Q: A tryptophan, with several arginines nearby, marks this site on a calcineurin-like phosphoesterase from Cyanophyceae.

The target sequence is: MEPRRIFIGDVHGHYLGLTNLLAFIAPEPADEIYFLGDLVDRGPNSSAVVELVKSRGYACLLGNHEDMMLAALSHDSDPSSLLAWSSCGGEETLSSYRSNAQLESHLAWMAELPLYLDLGDVWLVHAGVDPHLPLDVQGHYQFCWVRREFHASQEPYFPEKVIVVGHTITFTLPGIAPGQVAAGAGWIDIDTGAYHRRSGWLTALDWTEQQIYQCHVFSGETRCLPLREIIAPIDMDALGSRR

The starting design, a 94-residue minibinder, is: MDIYDIYFEARDELRKKWESEDALEVIKEFLKLAENHDADDGDDLIDLATELIEAYWAYKRYGKGDGDGDDDDVDDEEDDEFDELREELFELRR

Predicted starting complex, target first:
């Protein structure tokens, strides 16, 4: 069997949903698992999600929620960062930690996460890129935080790569139903809103076999189907032109 | 116009205005929409208001890009702004 490259969207503390999804995927040692970031916040078990990803040695990108957490809990933290992060799901993350030693270990691990990964035919990043900037001048805002600036582009950023992202829940993009994966010009979004009441779907994209594994984090339901049956193009006319 | 279109318009306004006192008003006007909607739309609007607070933080932290490198706005006034937004979110969730 050919080794699989599998990309997993925003988990947001849903440990049981993640373990159900991984059991359903049944990864083999040669498979490559990549998390697109946003392991933490909102859900009930952020510390368990981080520990699973870290201890199994899976690849992971920095998401905007890890970016906020690192800023909020740094030794020279500014109080506004803690207030913002706490308002945005960080209280749930803090309550998931049983010891300061584990928290400090996880922060050290998060601090080393890459902002993007170039896998050849696919380019992984949490949020996206600014389509109007050269890659070498982009940073944390673009890679972890960008939204419509990226989605509205009518041209692929890379001529020979597909960008795979999370960050923006797909059904908040025009033309996409809950649970669907979204496509735009040269990119695919797999953040199907695992924590969100209108969705609940945690998504893994099997890039090698071109199929989607999903787990509904509230019901435990799992499904696997070809990517072409669950991917939909965003409605570019409804997005309008950026000024 | 659905609530996500309104959210993304508010986010774009916030990106343009993040250095000014008008930034807080953008978020407060969005919160008024949440206050005036039924339970289902209201919950979504509160969640989206949280994402506007995240965006505001990110713009404050990264918004000057590679300019002169100094950031005069990471001081005690930021604490007051975020605390005010936190209080308004708390009242809406009651």
């Amino acid at each position: 069997m050919e080794p699989r490259r599998i990309f997993i969207g925003d988990v947001h503390g849903h440990y049981l949903g993640l373990t159900n999804l991984l059991a359903f995927i049944a990864p083999e040692p040669a498979d490559e698992i990549y998390f697109l970031g946003d392991l933490v916040d909102r859900g009930p078990n952020s510390s368990a999600v981080v520990e699973l990803v870290k201890s199994r040695g899976y690849a992971c990108l920095l998401g905007n929620h890890e970016d906020m957490m690192l800023a909020a809990l740094s030794h020279d933290s500014d109080p506004s960062s803690l207030l913002a992060w706490s308002s945005c799901g960080g209280e749930e993350t803090l309550s998931s930690y049983r010891s300061n030693a584990q928290l400090e270990s996880h922060l050290a691990w998060m601090a080393e996460l890459p902002l993007y990964l170039d896998l050849g035919d696919v380019w992984l990043v949490h949020a996206g890129v600014d389509p109007h900037l050269p890659l070498d001048v982009q940073g944390h805002y673009q890679f972890c935080w960008v939204r419509r600036e990226f989605h509205a582009s009518q041209e692929p950023y890379f001529p020979e790569k597909v960008i795979v992202v999370g960050h923006t829940i797909t059904f908040t993009l025009p033309g996409i139903a809950p649970g669907q994966v979204a496509a735009g010009a040269g990119w695919i979004d797999i953040d199907t809103g695992a924590y969100h009441r209108r969705s609940g779907w945690l998504t893994a994209l099997d890039w090698t076999e071109q199929q989607i594994y999903q787990c509904h984090v509230f019901s435990g339901e799992t499904r696997c189907l070809p990517l072409r049956e669950i991917i939909a193009p965003i409605d570019m006319d409804a997005l309008g032109s950026r000024r | 116009m659905d609530i996500y279109d309104i959210y993304f318009e508010a986010r774009d306004e916030l990106r343009k205005k993040w250095e000014s006192e008008d930034a807080l008003e953008v978020i407060k006007e969005f919160l008024k929409l949440a206050e005036n909607h039924d339970a289902d739309d209201g919950d979504d609007l509160i969640d989206l208001a949280t994402e506007l607070i995240e965006a505001y933080w990110a713009y404050k932290r990264y918004g000057k890009g590679d300019g002169d490198g100094d950031d005069d706005d990471v001081d005690d006034e930021e604490d007051d702004e975020f605390d005010e937004l936190r209080e308004e979110l708390f009242e809406l969730r009651r």

How do they meet?

A: Binder helix 3 lays E54, W57 and A58 against that tryptophan, target W145. Helix 1 reaches target R147, R148 and F171, and helix 4 lies along target P79, S80 and A84. Every structure and outcome here is computed, and none is measured.

Q: The first round makes Y4S, D44R and F82D in the binder. Y4 rests on target F171 and T172, D44 pairs with target R197 and R198, and F82 covers target S80 and A84. Is this a downgrade?

A: Yes, a large predicted downgrade. The binder shifts, S4 and R44 hold no lasting contacts, and D82 meets target L83. Losing two rings and facing arginines with another arginine could both hurt.

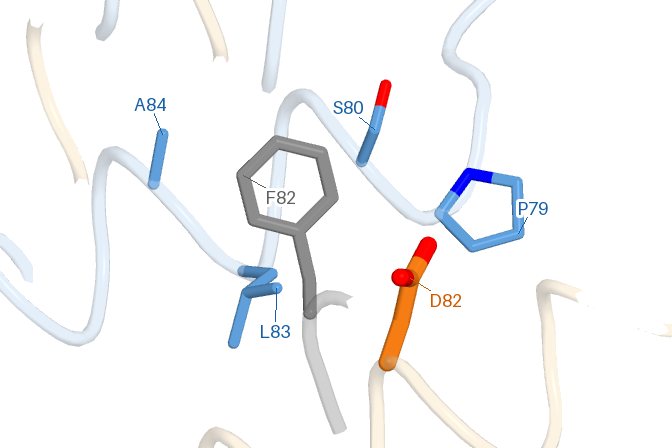
F82D near target P79, S80, L83 and A84, with the old side chain gray, the new one orange and target residues blue. The close-ups each come from a single predicted structure, whose polar contacts are dashed; the description keeps to bonds found in a majority of the models.

Q: Back on the starting design, do R15Y, D40Y and F82S disrupt association? R15 pairs with target E149, D40 grazes target R197, and F82 lies on target S80 and A84.

A: Yes, predicted association is severely disrupted. Neither tyrosine finds a steady partner, S82 touches target L83, and the binder moves, taking its F8 off target R147 and R148. No single mutation can be blamed.

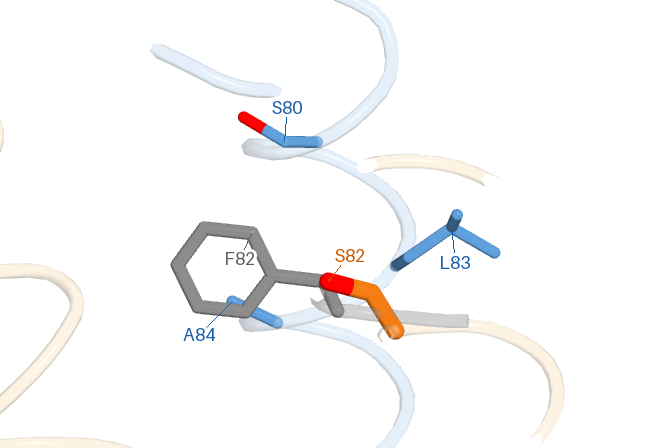
F82S beside target S80, L83 and A84.

Q: Sort R11K with D40E: stronger, weaker or no change? R11 lies against target R147 and hydrogen-bonds to the target's W145 backbone, while D40 skims target R197.

A: Weaker, as modelled. K11 loses both the packing and the bond but stays near the positive charge of target R147, which may explain the decline. E40 has no stable contact.

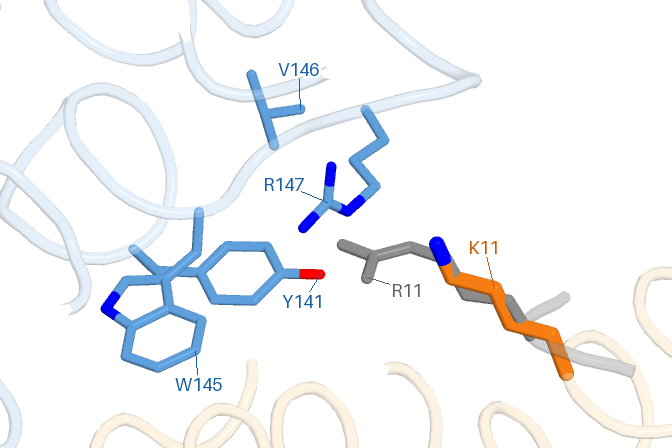
R11K with target Y141, W145, V146 and R147.

Q: Y4R replaces the ring on target F171 and T172, and T50D alters a light contact with target S87 and C88. Is that a step down?

A: Yes, a long step down in the predictions. R4 sits near target R198 and R242, probably trading aromatic packing for repulsion. D50 makes only glancing contacts.

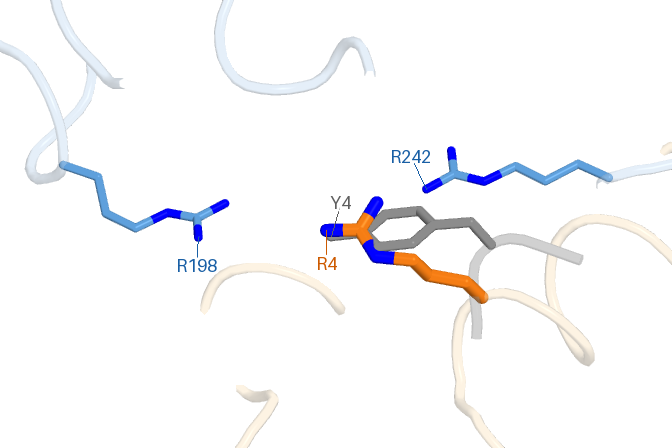
Y4R near target R198 and R242, with the old binder laid onto the new pose.

Q: F8 leans on target R147 and R148, and T50 brushes target S87 and C88. Do F8I and T50F disturb association?

A: Yes, modelled association suffers greatly. I8 contacts target R242 instead, F50 meets target S87, and binder E51 loses its salt bridge to target R147. A flat ring at position 8 may suit the arginines better than a branched chain, though F50 could share the blame.

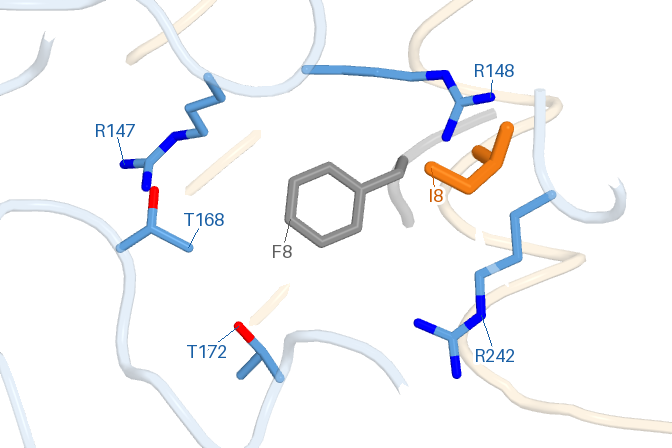
F8I among target R147, R148, T168, T172 and R242.

Q: D44H changes the partner of target R197 and R198, and E78S removes an acid near target D78. Stronger, weaker or unchanged?

A: Much weaker, by prediction. H44 still touches and hydrogen-bonds to target R198, but the salt bridges are gone, and S78 has no steady partner. Losing that attraction seems to outweigh any relief from repulsion.

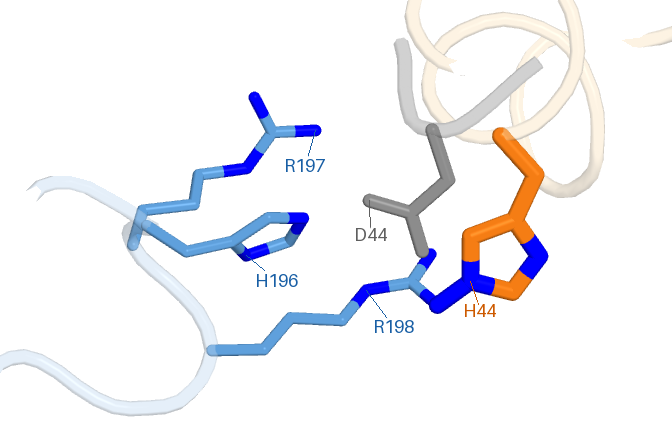
D44H with target H196, R197 and R198.

Q: Should Y7N with E78Y count as a downgrade? Y7 only grazes target R147, and E78 is that acid near target D78.

A: Yes, a steep computed downgrade. N7 makes no lasting contact and Y78 settles on target S80. The binder shifts and helix 1 loses contacts with target F171 and R147, so Y7 may help position that helix.

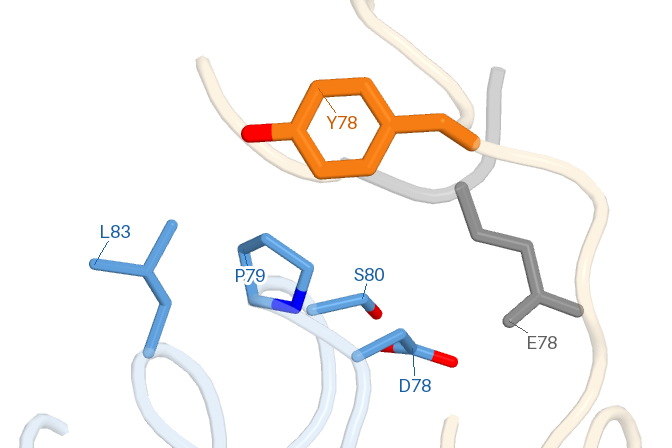
E78Y beside target D78, P79, S80 and L83.

Q: Do Y7W, E54D and R86N disrupt association? E54 pairs with target R42 and nestles against target M68, C88 and W145. Y7 skims target R147, and R86 skims target L83 and S87.

A: Yes, predicted association is badly disrupted. No reliable arrangement emerges, so contacts cannot explain it. Aspartate might be too short at position 54, but that is conjecture.

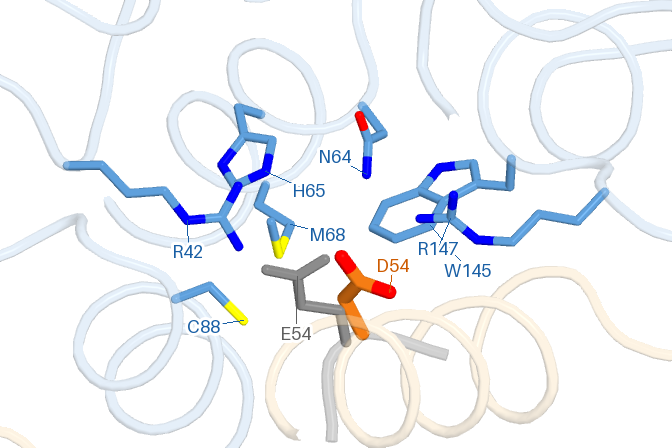
E54D with target R42, M68, C88 and W145.

Q: Where do F8W and A55D fall: stronger, weaker or unchanged? F8 rests on target R147 and R148, and A55 hardly reaches target W145.

A: Stronger, as predicted, and both carry forward into the best design so far. W8 keeps the arginine contacts, adds target T168 and hydrogen-bonds to the target's T172 backbone. D55 forms a salt bridge with target R147. The larger ring, its NH donor and the new charge pair could all help, although binder R11 loses its backbone bond to target W145.

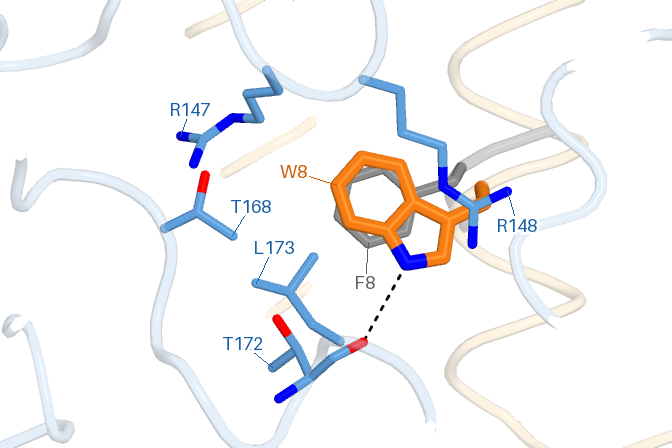
F8W among target R147, R148, T168, T172 and L173.

Q: D12A changes a faint contact with target R243, and D55S replaces the new partner of target R147. Is this a downgrade from the best design so far?

A: Yes, a predicted downgrade. A12 still brushes target R243, while S55 loses the salt bridge and merely grazes target W145. That suggests the charge at position 55 matters, without isolating it.

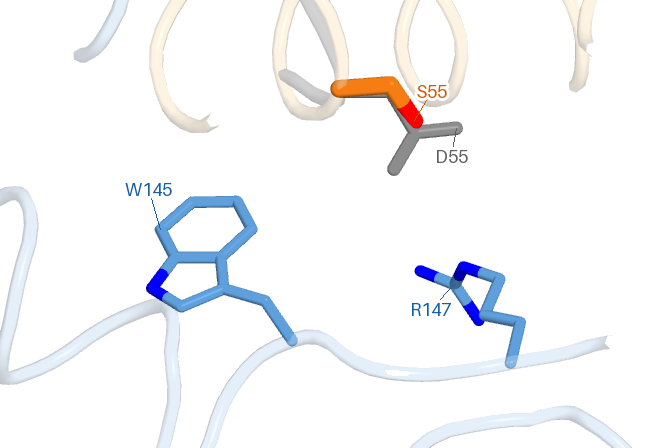
D55S beside target W145 and R147.

Q: Neither D5 nor the loop residue G65 of the binder has a steady target contact. Do D5K and G65L impair association?

A: No, computed association is essentially unaffected, and neither is kept. L65 stays unengaged. K5 approaches the like charge of target R242, perhaps too loosely to matter, and binder R11 gains a hydrogen bond to target Y141.

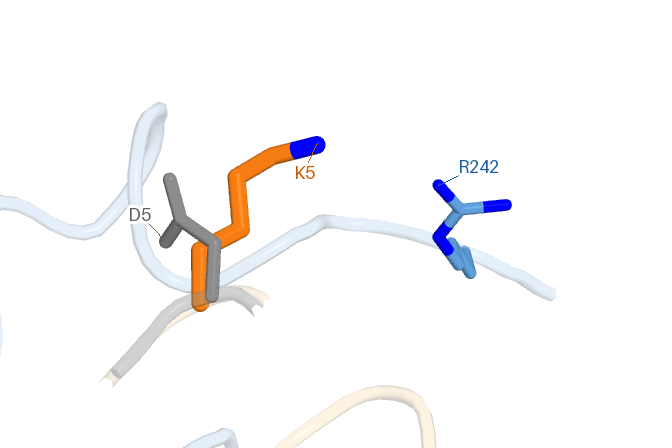
D5K near target R242.

Q: How would you sort R15A, K64R and R86Q? R15 pairs with target E149, K64 lies on target Y141, and R86 now rests on target S87.

A: As a weaker predicted binder. A15 loses contact, R64 takes over target E149, and Q86 adds packing and a hydrogen bond to the target's A84 backbone. Packing lost elsewhere, on target C88, P79 and S80, may outweigh those gains.

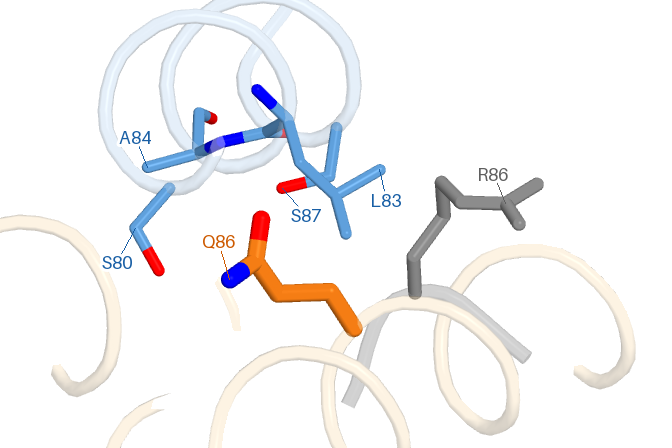
R86Q with target S80, L83, A84 and S87.

Q: Are R11D, E54M and A58G a step backward? R11 touches target R147 and pairs with target E149. Besides its packing, E54 bonds to target R42 and H65, and A58 sits against target Y141 and W145.

A: Yes, a step backward in the predictions. D11 only skims target R148, M54 keeps the packing without the polar bonds, and G58 scarcely reaches the target's rings. Any of these losses could contribute.

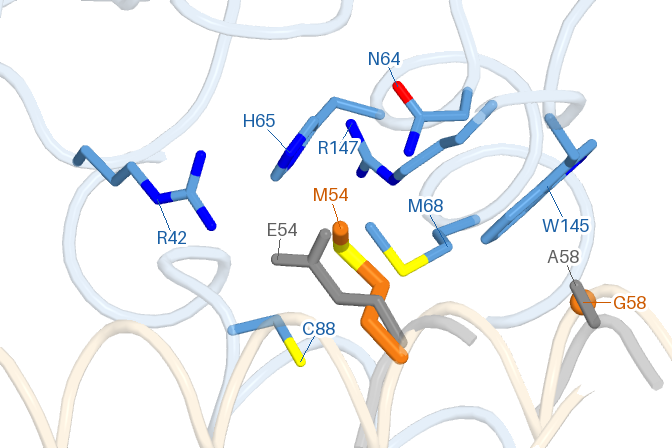
E54M and A58G with target R42, H65, M68, C88 and W145.

Q: Do A58S, D79G and L89Y disrupt association? A58 meets target Y141 and W145, D79 touches target P79 and bonds to the target's S80 backbone, and L89 brushes target S87.

A: Yes, modelled association is disrupted. S58 and Y89 keep similar contacts, but G79 loses the packing and hydrogen bond. That makes D79G a plausible cause, especially as glycine can loosen a helix.

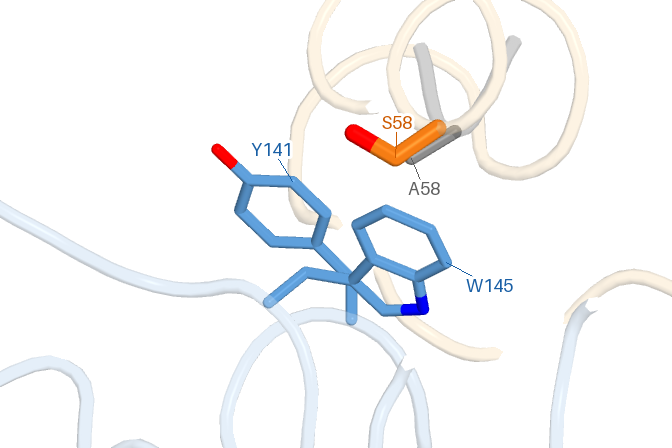
A58S against target Y141 and W145.

Q: Stronger, weaker or unchanged for D47E, I53G and Y62M? D47 grazes target Y195 and H196, and I53 rests on target C88. Y62 hydrogen-bonds to target D67 and lies against target H140 and Y141.

A: Far weaker, by prediction, with no dependable placement from which to read contacts. Removing both the isoleucine side chain and the tyrosine's ring and hydroxyl may undermine helix 3's hold.

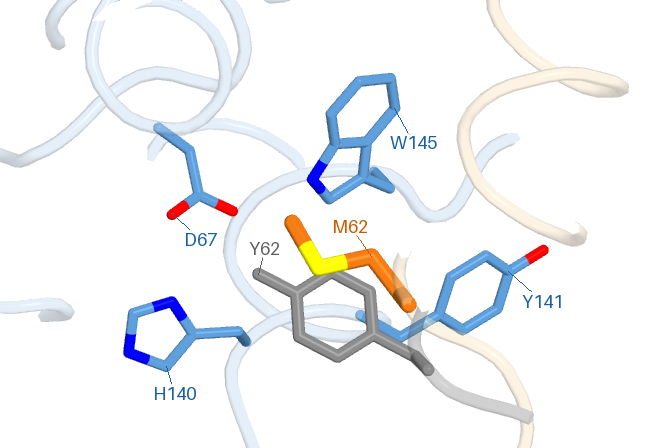
Y62M with target D67, H140, Y141 and W145.

Q: Would R11W, R15T and E88I be a downgrade? R11 presses on target R147 despite their like charges, R11 and R15 both pair with target E149, and E88 has no steady partner.

A: No, a predicted upgrade, and all three join the best design so far. W11 lies against target R147 and R148, while T15 and I88 make no lasting contact. Binder I3 also reaches target R198. An indole plausibly offers the arginines a broad face without repulsion, though its effect is not isolated.

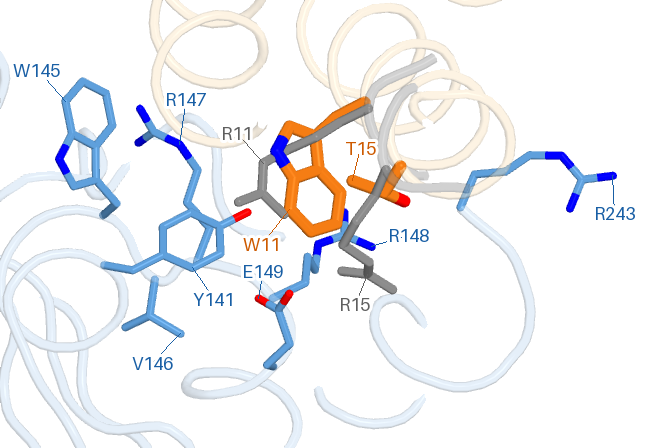
R11W and R15T near target W145, R147, R148 and E149.

Q: Do A58G, D79N and F82M disturb association? A58 touches target Y141 and W145, D79 holds target P79 and S80, and F82 covers target S80 and A84.

A: Yes, computed association is disturbed. G58 and M82 make only faint contacts, N79 has no stable one, and binder E54 comes off target W145. Thinner packing along helices 3 and 4 is a likely reason.

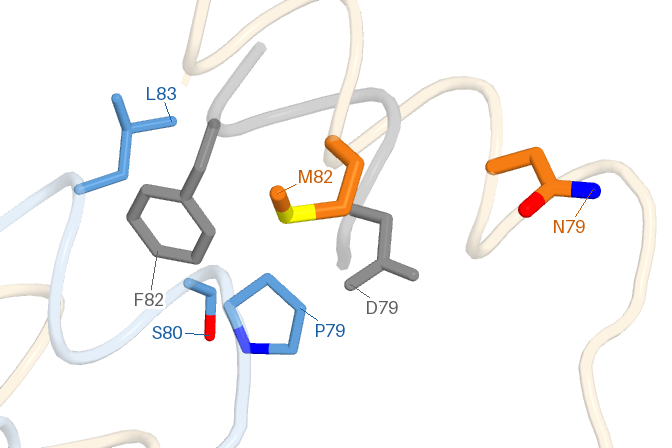
D79N and F82M near target P79, S80 and L83, with the old binder laid onto the new pose.

Q: Which bin takes E54M with E78F: stronger, weaker or no change? E54 now bonds to target R42, N64 and H65, and E78 just brushes target S80.

A: Weaker, as modelled. F78 settles on target S80. M54 still fits against target H65, M68, C88 and W145 but loses the salt bridge and hydrogen bonds, suggesting that filling this pocket is not enough.

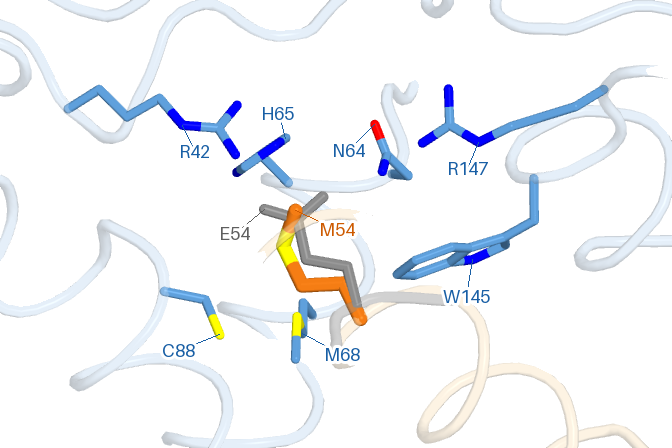
E54M among target R42, N64, H65, M68, C88 and W145.

Q: Which design comes out best overall?

A: The one carrying F8W, R11W, R15T, A55D and E88I. It is predicted to bind far better than the start, with a confidently modelled interface.

Its sequence is: MDIYDIYWEAWDELTKKWESEDALEVIKEFLKLAENHDADDGDDLIDLATELIEDYWAYKRYGKGDGDGDDDDVDDEEDDEFDELREILFELRR

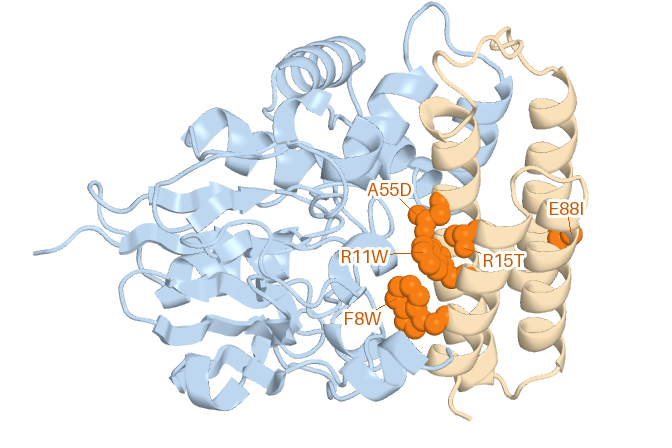
The final complex, with the target pale blue, the binder pale orange and side chains that differ from the start as orange spheres.

Q: What does this target want from a binder?

A: The predictions favor aromatic rings and acids around its arginines, though the mutations come in groups, so each position's role is inferred. On binder helix 1, they favor tyrosine at 4 against target F171 and T172, and tryptophans at 8 and 11 against target R147 and R148.

On helix 3, they favor acids: D44 for target R197 and R198, E51 and D55 for target R147, and E54 for target R42, N64 and H65. Binder W57, never varied, joins A58 and Y62 around target W145, while binder I53 covers target C88. On helix 4, D79 and F82 hold the stretch around target S80.

The predictions disfavor positive charge at binder positions 4 and 44, losing the rings at 4, 8, 62 or 82, a shorter or uncharged residue at 54, and glycine where a helix touches the target.